The target was a bacterial restriction endonuclease type IV Mrr domain-containing protein.

Target sequence: MGEQARKIGEKLEGFGEKLFRGFGWNELGRDIEIKCERKSSHDKKTHGLDLLMNFDNPYLGRKQGIIIECKNRKMQSITLSEINHWVSELINSIECASSAIELDKIELGDCNLCTGLLLIHANDQFDKKKFYGYLKSINIKSRRSAINIFIAGNDMIDKWNSLLNKLQNDYNDGFKFIYPSIEGSNMKEGNFITINQLYSKYIFAQDYVQVDCTNDGKLYKMPKKRKILISFDEISINSFKYIWSMFKYYQLQDAAELVFIFYPQRKDDGSFIKNNFISTLSNIQHPIDEDIRQKIKIDYIDNRNLSPVDIGRI

Starting minibinder sequence: DEVSGVVISLFYDDDDDANVVVIFIKEGNGWEPKIRKEKKGKIKKETKRIDQKKQFKLINNPKLLKKFVS

Predicted structure:
């Protein structure tokens, strides 16, 4: 691996750290080298960890550690064979990380280190169809270890960067992610995104708006909850119906404002949302009433260019 | 119909003494699990498509995932 390829990889690591720190994750370390404890099966002396981060996972009841590997290559170098290799190497690193003495000097806490994230960035023209064609054909050896590997290409990285920029610019003070309950009615909230939410088409959140209130005369502003649904789903009548059904299912409509944030990708998506979202909700079996309709705000995430040479982004 | 995400889960199934790989492929609003259970070289075929909520349950709960692949 040449000096130029190493410097390119370090830029993606730095971007990844800033991105996930913006989403509330904690950086535990970068460019960590650990000894391989399984030399015969891993065929290595050491494993390099590009980025190690964690966050409190509300679904696990403990900290979730994530080993993040960053691959910044030309698209022609991103092949099925290389992806299989990178996934296998990340799994090998995770297997050795759980007992790595080199991590003792890092304040891990009670941290589950069973999760990897493979960031694959084409530094020229990203071919989304080819990339996902490779991912559908991933073939790796099974292991005895319990491990999850998440894989993200340019399209997901750009989506996450666009979301973070939107939230940092337009949503602040009191903004929290809402974590839908898997089994119960009570939903937890927090200042961090989960890895599961990053792979979801829908993200719930809330913040506060100041509302003028009168009590025994003219007094003061009172903070009222605003409920937020972020959708990365296709822009269609069916997705609008599903969005509203989910919003009701999680009982989010009892708020001062209801904000629906969309991620338009096609030229006509913005006008389609403007013309059809509220009208769809007014024409379903149990249509919204005027009180709810007046609470609805529509917002949009603009695409953000990750790099000057990345022309595969919207 | 377009693939938009991939998550790979590995675990050991002690009931079958088998190493298991599940590759979750996201298409549309659902996930299609491709299951490979290695029990003395045998390979088990993928199962039916599941929704997002179920996929999140499975990757966060190894006991549920074990039952799912059984």
């Amino acid at each position: 691996m040449g000096e130029q390829a190493r410097k390119i990889g370090e830029k993606l690591e730095g971007f990844g750290e800033k991105l996930f720190r913006g989403f509330g994750w904690n950086e535990l370390g970068r460019d960590i080298e650990i000894k391989c404890e399984r030399k015969s099966s891993h065929d290595k002396k050491t494993h390099g960890l590009d980025l190690l981060m964690n966050f409190d996972n509300p679904y696990l009841g403990r900290k979730q550690g994530i080993i993040i590997e960053c691959k910044n290559r030309k698209m022609q170098s991103i092949t099925l064979s290389e992806i299989n290799h990178w996934v296998s190497e990340l799994i090998n690193s995770i297997e050795c990380a759980s007992s790595a003495i080199e991590l003792d000097k890092i304040e891990l806490g009670d941290c589950n280190l069973c999760t990897g994230l493979l960031l694959i960035h084409a530094n020229d023209q990203f071919d989304k169809k080819k990339f996902y064609g490779y991912l559908k054909s991933i073939n790796i050896k099974s292991r005895r270890s319990a491990i999850n590997i998440f894989i993200a290409g340019n399209d997901m990285i750009d989506k996450w960067n666009s979301l973070l920029n939107k939230l940092q610019n337009d949503y602040n003070d009191g903004f929290k992610f809402i974590y839908p309950s898997i089994e119960g009615s009570n939903m937890k909230e927090g200042n961090f995104i989960t890895i599961n939410q990053l792979y979801s088409k829908y993200i719930f959140a809330q913040d506060y708006v100041q509302v003028d209130c009168t009590n025994d005369g003219k007094l003061y502003k009172m903070p009222k909850k605003r409920k937020i649904l972020i959708s990365f789903d296709e822009i269609s009548i069916n997705s609008f119906k599903y969005i509203w059904s989910m919003f009701k299912y999680y009982q989010l409509q009892d708020a001062a404002e209801l904000v629906f944030i969309f991620y338009p990708q096609r030229k006509d998506d913005g006008s389609f949302i403007k013309n059809n979202f509220i009208s769809t909700l007014s024409n379903i079996q149990h249509p919204i009433d005027e009180d709810i309709r007046q609470k609805i705000k529509i917002d949009y995430i603009d695409n953000r260019n990750l790099s000057p040479v990345d022309i595969g982004r919207i | 119909d377009e693939v938009s995400g991939v998550v790979i889960s590995l675990f050991y199934d002690d009931d079958d003494d088998a190493n298991v790989v599940v590759i979750f492929i996201k298409e549309g609003n659902g996930w299609e699990p491709k299951i490979r259970k290695e029990k003395k070289g045998k390979i088990k075929k993928e199962t039916k498509r599941i929704d997002q909520k179920k996929q999140f349950k499975l990757i966060n709960n190894p006991k549920l995932l074990k039952k799912f692949v059984s």

All structures and binding outcomes here are computed predictions, with no affinity measurements behind them.

The first variant, F56L, replaced a residue in the binder's first helix that lay against target Asn196. Expected binding was essentially unchanged, and the starting design remained the template. Leu56 touched target Tyr59, Ile182 and Asn196, suggesting that an aromatic ring was dispensable here.

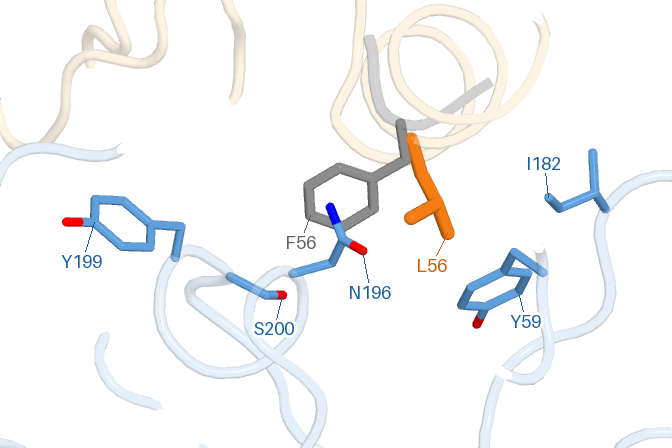
F56L is shown near target Tyr59, Ile182 and Asn196, with the old side chain gray, the new one orange and target residues blue. The close-ups each come from a single predicted structure, whose polar contacts are dashed; the discussion ignores those that don't recur across predictions.

In D17A+N19L+K57D, binder Asp17 had grazed target Arg144, Asn19 had rested on Ser142 and Arg143, and Lys57 had touched Ile182 and formed a salt bridge with Glu183. This variant was expected to be a weaker binder and was dropped. Ala17 made no lasting contact, Leu19 met target Ser142 and Arg144, and Asp57 lost the salt bridge. Reversing the charge near target Glu183 may have hurt, although no replacement was isolated.

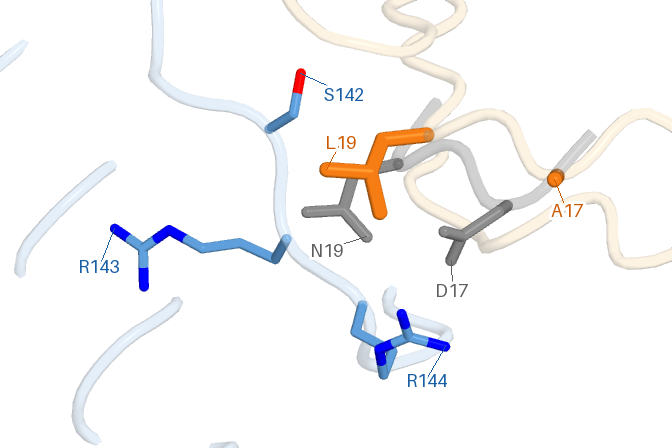
N19L and D17A are shown beside target Ser142, Arg143 and Arg144.

R36Q altered a third-strand arginine that hydrogen-bonded to target Asn139 and the backbone of Ile140. A weaker binder was expected, so the template stood. Gln36 only brushed that loop, and binder Lys26 and Gly28 also lost hydrogen bonds. Glutamine probably lacked the reach and multiple donors of arginine.

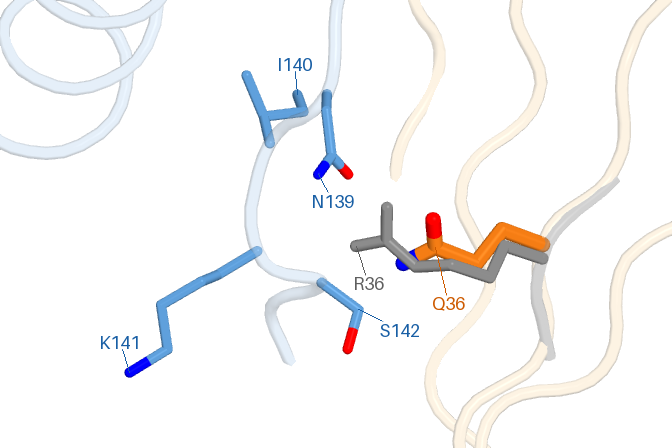
R36Q is shown with target Asn139, Ile140 and Ser142.

I8S+R36K changed the same arginine along with Ile8, a first-strand residue that nestled against target Val87 and Ile138 and paired backbones with Ile149. The variant was expected to bind much more weakly and was discarded. No reliable bound arrangement emerged. Serine may have left a hydrophobic patch uncovered, and lysine may have bonded less well than arginine, but their effects could not be separated.

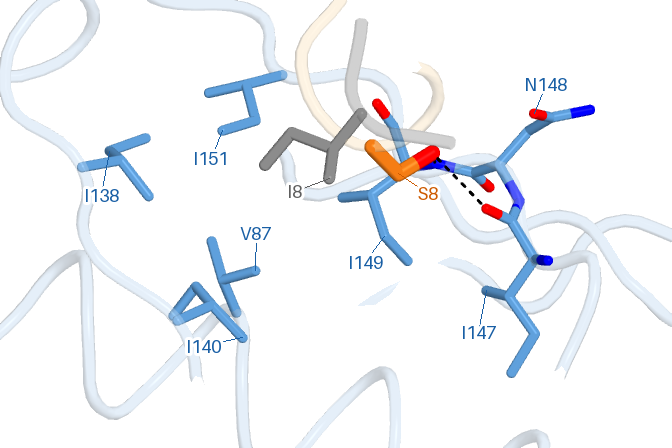
I8S is shown near target Val87, Ile138 and Ile149.

I8Y put an aromatic ring at that same site by target Val87 and Ile138. It too was expected to be a much weaker binder and was not kept. Tyr8 hydrogen-bonded to the backbone of target Leu135 and touched Ile138, Ile140, Ile149 and Ile151. However, binder Leu10 and Val21 lost target Ile140, and binder Ile23 lost target Ile138. The ring apparently made its contacts by crowding out its neighbors.

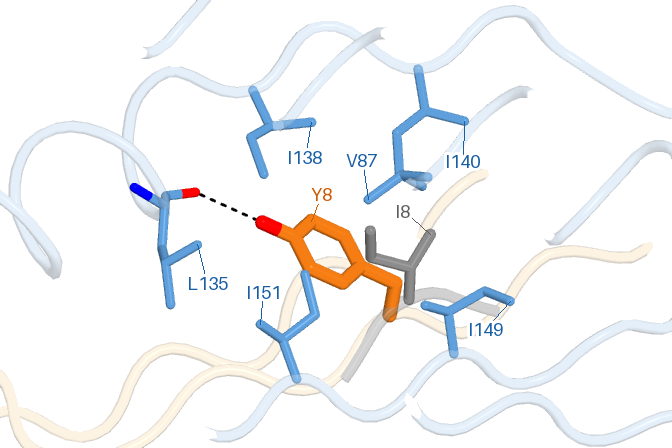
I8Y is shown among target Leu135, Ile138, Ile140, Ile149 and Ile151.

Q52E+F56N changed two helix residues: Gln52, which hydrogen-bonded to the backbone of target Tyr199, and Phe56, which leaned on target Asn196. The pair was expected to give a stronger binder and became the template. Glu52 lay against target Ser200 and hydrogen-bonded to it, while Asn56 only skimmed Asn196. A carboxylate may suit the Ser200 hydroxyl and the nearby positive Lys201, though neither replacement was tried alone.

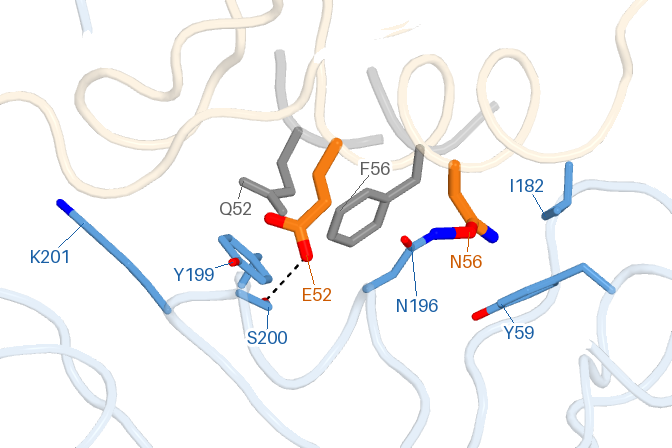
Q52E and F56N are shown with target Asn196, Tyr199, Ser200 and Lys201.

In L10E+E52N+I59V, first-strand Leu10 had contacted target Ile91, Ile140, Ser142, Arg143 and Ile147. Binder Glu52 had engaged target Ser200, and Ile59 had bonded through its backbone to target Asn148. Far weaker binding was expected, and the variant was set aside. It could not be placed reliably on the target. Burying a charge among three isoleucines was a plausible cause, but the other replacements may have contributed.

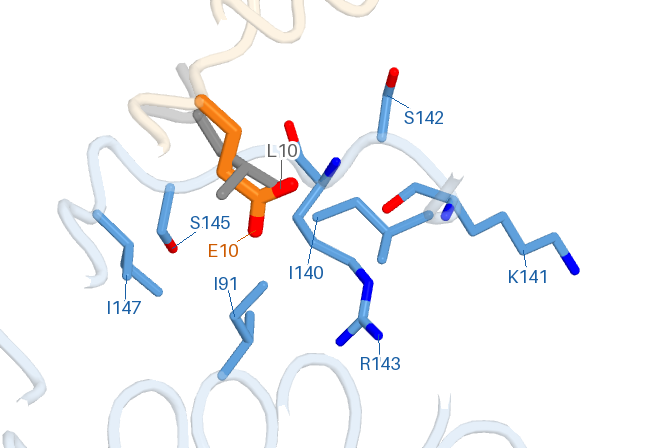
L10E is shown near target Ile91, Ile140, Arg143 and Ile147.

V3T+I23F+I59V combined that Ile59 replacement with changes to binder Val3, which touched target Tyr132 and Lys136, and Ile23, which touched target Ile138. The variant was expected to be neither stronger nor weaker, and the template stayed. Thr3 and Phe23 kept the same partners, while Val59 retained its hydrogen bond and settled against target Asn148 and Phe150. These positions seemed tolerant, making I59V a less likely cause of the previous result.

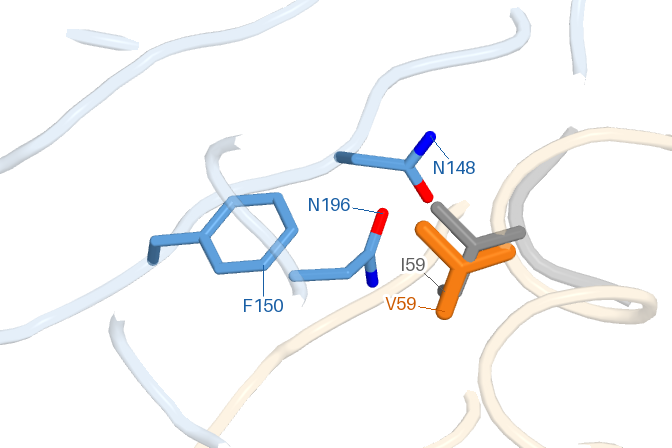
I59V is shown beside target Asn148, Phe150 and Asn196.

L10A shortened the leucine that reached target Ile91, Ile140, Ser142, Arg143 and Ile147. The result was expected to be a much weaker binder and was rejected. Ala10 preserved backbone pairing with target Ile147 but packed only against Arg143, and binder Arg36 lost its bond to target Asn139. Strand pairing apparently needed support from a side chain large enough to fill the hydrophobic pocket.

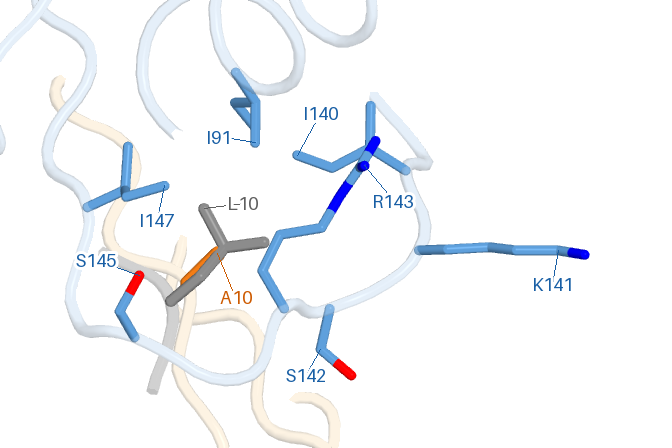
L10A is shown with target Ile91, Ile140, Arg143 and Ile147.

K26Q neutralized a second-strand lysine that hydrogen-bonded to the backbone of target Tyr199 and lay against Lys201. Expected to be a stronger binder, it became the new template. Gln26 kept both contacts. Binder Ser4 also gained hydrogen bonds to target Tyr132 and Lys201, and binder Asn29 gained one to target Asp233. The amide probably relieved repulsion between two lysines while still supplying a donor.

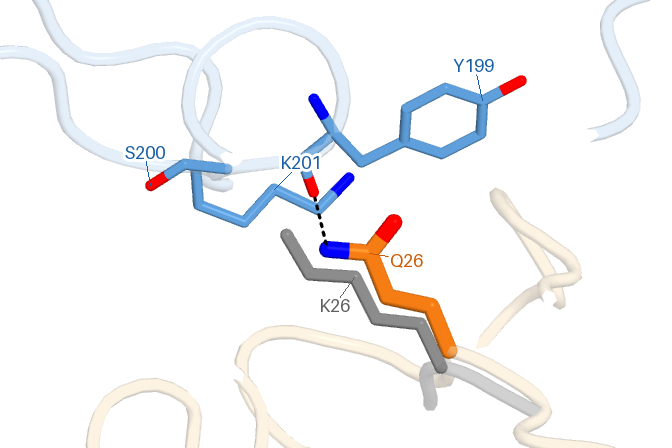
K26Q is shown next to target Tyr199, Ser200 and Lys201.

I25V+E52A+K57R involved binder Ile25, which rested on target Lys136; Glu52, now bonded to target Ser200 and the Lys201 backbone; and Lys57, which touched target Ile182. A much weaker binder was expected, leaving the template in place. Val25 hardly reached its partner, Ala52 had no persistent contact, and Arg57 stayed on Ile182. Binder Gln26 also lost its bond to target Tyr199. Losing the Glu52 bonds could explain part of the decline, though this was not isolated.

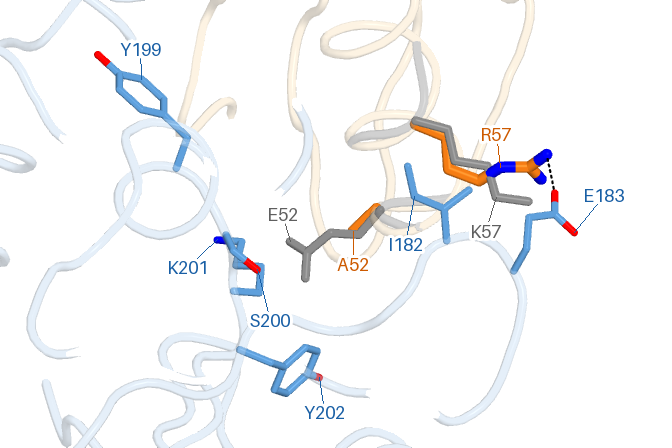
E52A and K57R are shown near target Ile182, Glu183, Ser200 and Lys201.

S9P replaced a first-strand serine that hydrogen-bonded to target Asn148. This variant was expected to bind far more weakly and was abandoned. Modelling gave no dependable complex. Proline lacks both a hydroxyl and a backbone NH, and its ring likely distorted the strand between binder Ile8 and Leu10, which both paired with the target.

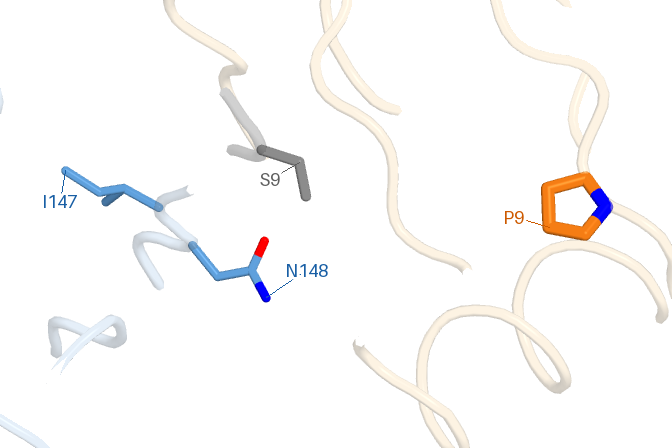
S9P is shown by target Ile147 and Asn148, with the variant laid onto the earlier design's pose.

K57I placed a branched hydrophobic residue where the helix lysine touched target Ile182. It was expected to be a much weaker binder and was not carried forward. Ile57 still touched Ile182, binder Asn56 gained a bond to target Tyr59, and binder Asn29 lost its bond to target Asp233. These shifts did not explain so large a decline. Lysine's flexible, charged tip may have mattered near target Glu183, even without a steady salt bridge in this template.

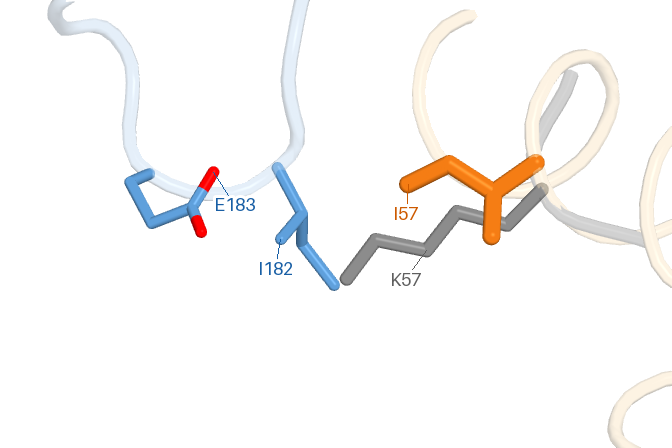
K57I is shown beside target Ile182 and Glu183.

K57G removed that side chain from beside target Ile182 altogether. The variant was expected to be a weaker binder, by a smaller margin than K57I, and the template was retained. Gly57 merely grazed target Asn196, and binder Asn29 and Asn56 lost bonds to target Asp233 and Asn196, respectively. Glycine gave up both charge and packing and may have loosened the helix.

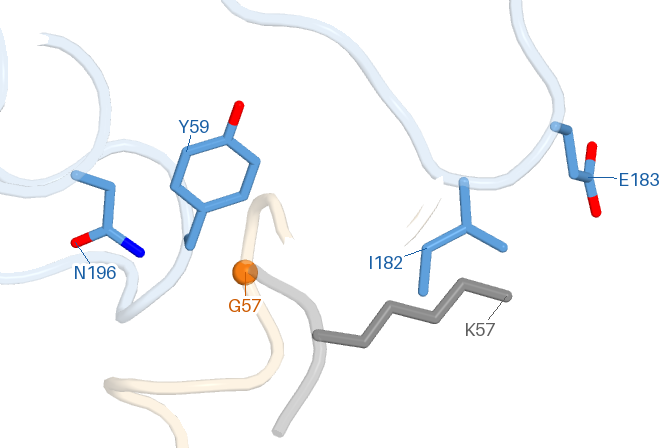
K57G is shown with target Tyr59, Ile182, Glu183 and Asn196.

In I23L+P33V+N60G, binder Ile23 had touched target Ile138, third-strand Pro33 had made no regular contact, and loop residue Asn60 had bonded to target Asn57 and touched Tyr59. The combination was expected to be a stronger binder and was adopted. Leu23 only brushed target Leu135 and Lys136, Val33 remained off the interface, and Gly60 grazed target Asn148. Elsewhere, binder Val7, Ile8 and Glu52 gained packing with target Tyr199, Val87 and Lys201, respectively. The new side chains' contacts did not explain the gain; a more regular strand or more flexible loop may have helped the binder settle.

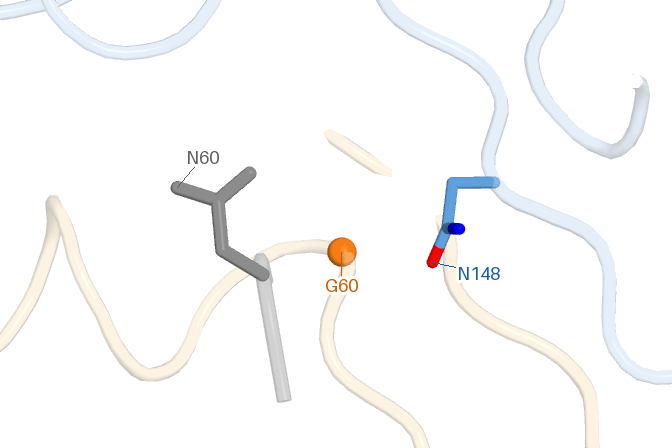
N60G is shown near target Asn148, with the old binder laid onto the new pose.

This variant was the best overall, carrying I23L+K26Q+P33V+Q52E+F56N+N60G. It was expected to be a much stronger binder than the starting design, and its interface was modelled with confidence.

Final sequence: DEVSGVVISLFYDDDDDANVVVLFIQEGNGWEVKIRKEKKGKIKKETKRIDEKKQNKLIGNPKLLKKFVS

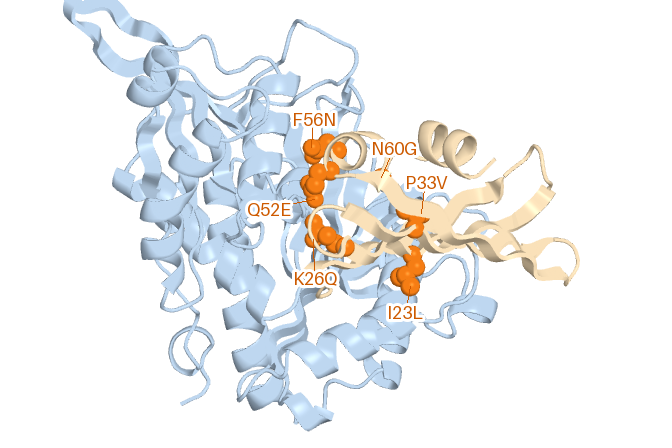
The whole final complex is shown with the target pale blue, the binder pale orange and the side chains that differ from the start as orange spheres.

The predictions favored a binder that extended the target's sheet, with Val6, Ile8 and Leu10 pairing backbones with target Ile151, Ile149 and Ile147. Medium-sized aliphatic side chains suited this strand: isoleucine at position 8 against target Val87 and Ile138, and leucine at 10 against Ile91 and Ile140. Tyrosine at 8, proline at 9 and alanine at 10 each sharply weakened predicted binding, and variants with polar residues at 8 or 10 also fared badly.

Around that core, the predictions favored polar residues matched to their surroundings: arginine at 36 for target Asn139 and Ile140, neutral glutamine rather than lysine at 26 beside target Lys201, and glutamate at 52 for target Ser200. Position 57 did best with lysine, which formed a salt bridge with target Glu183 in the final model. Positions 3, 23, 56 and 59 appeared more forgiving. Extra contacts offered no predicted benefit when they displaced the packing around them.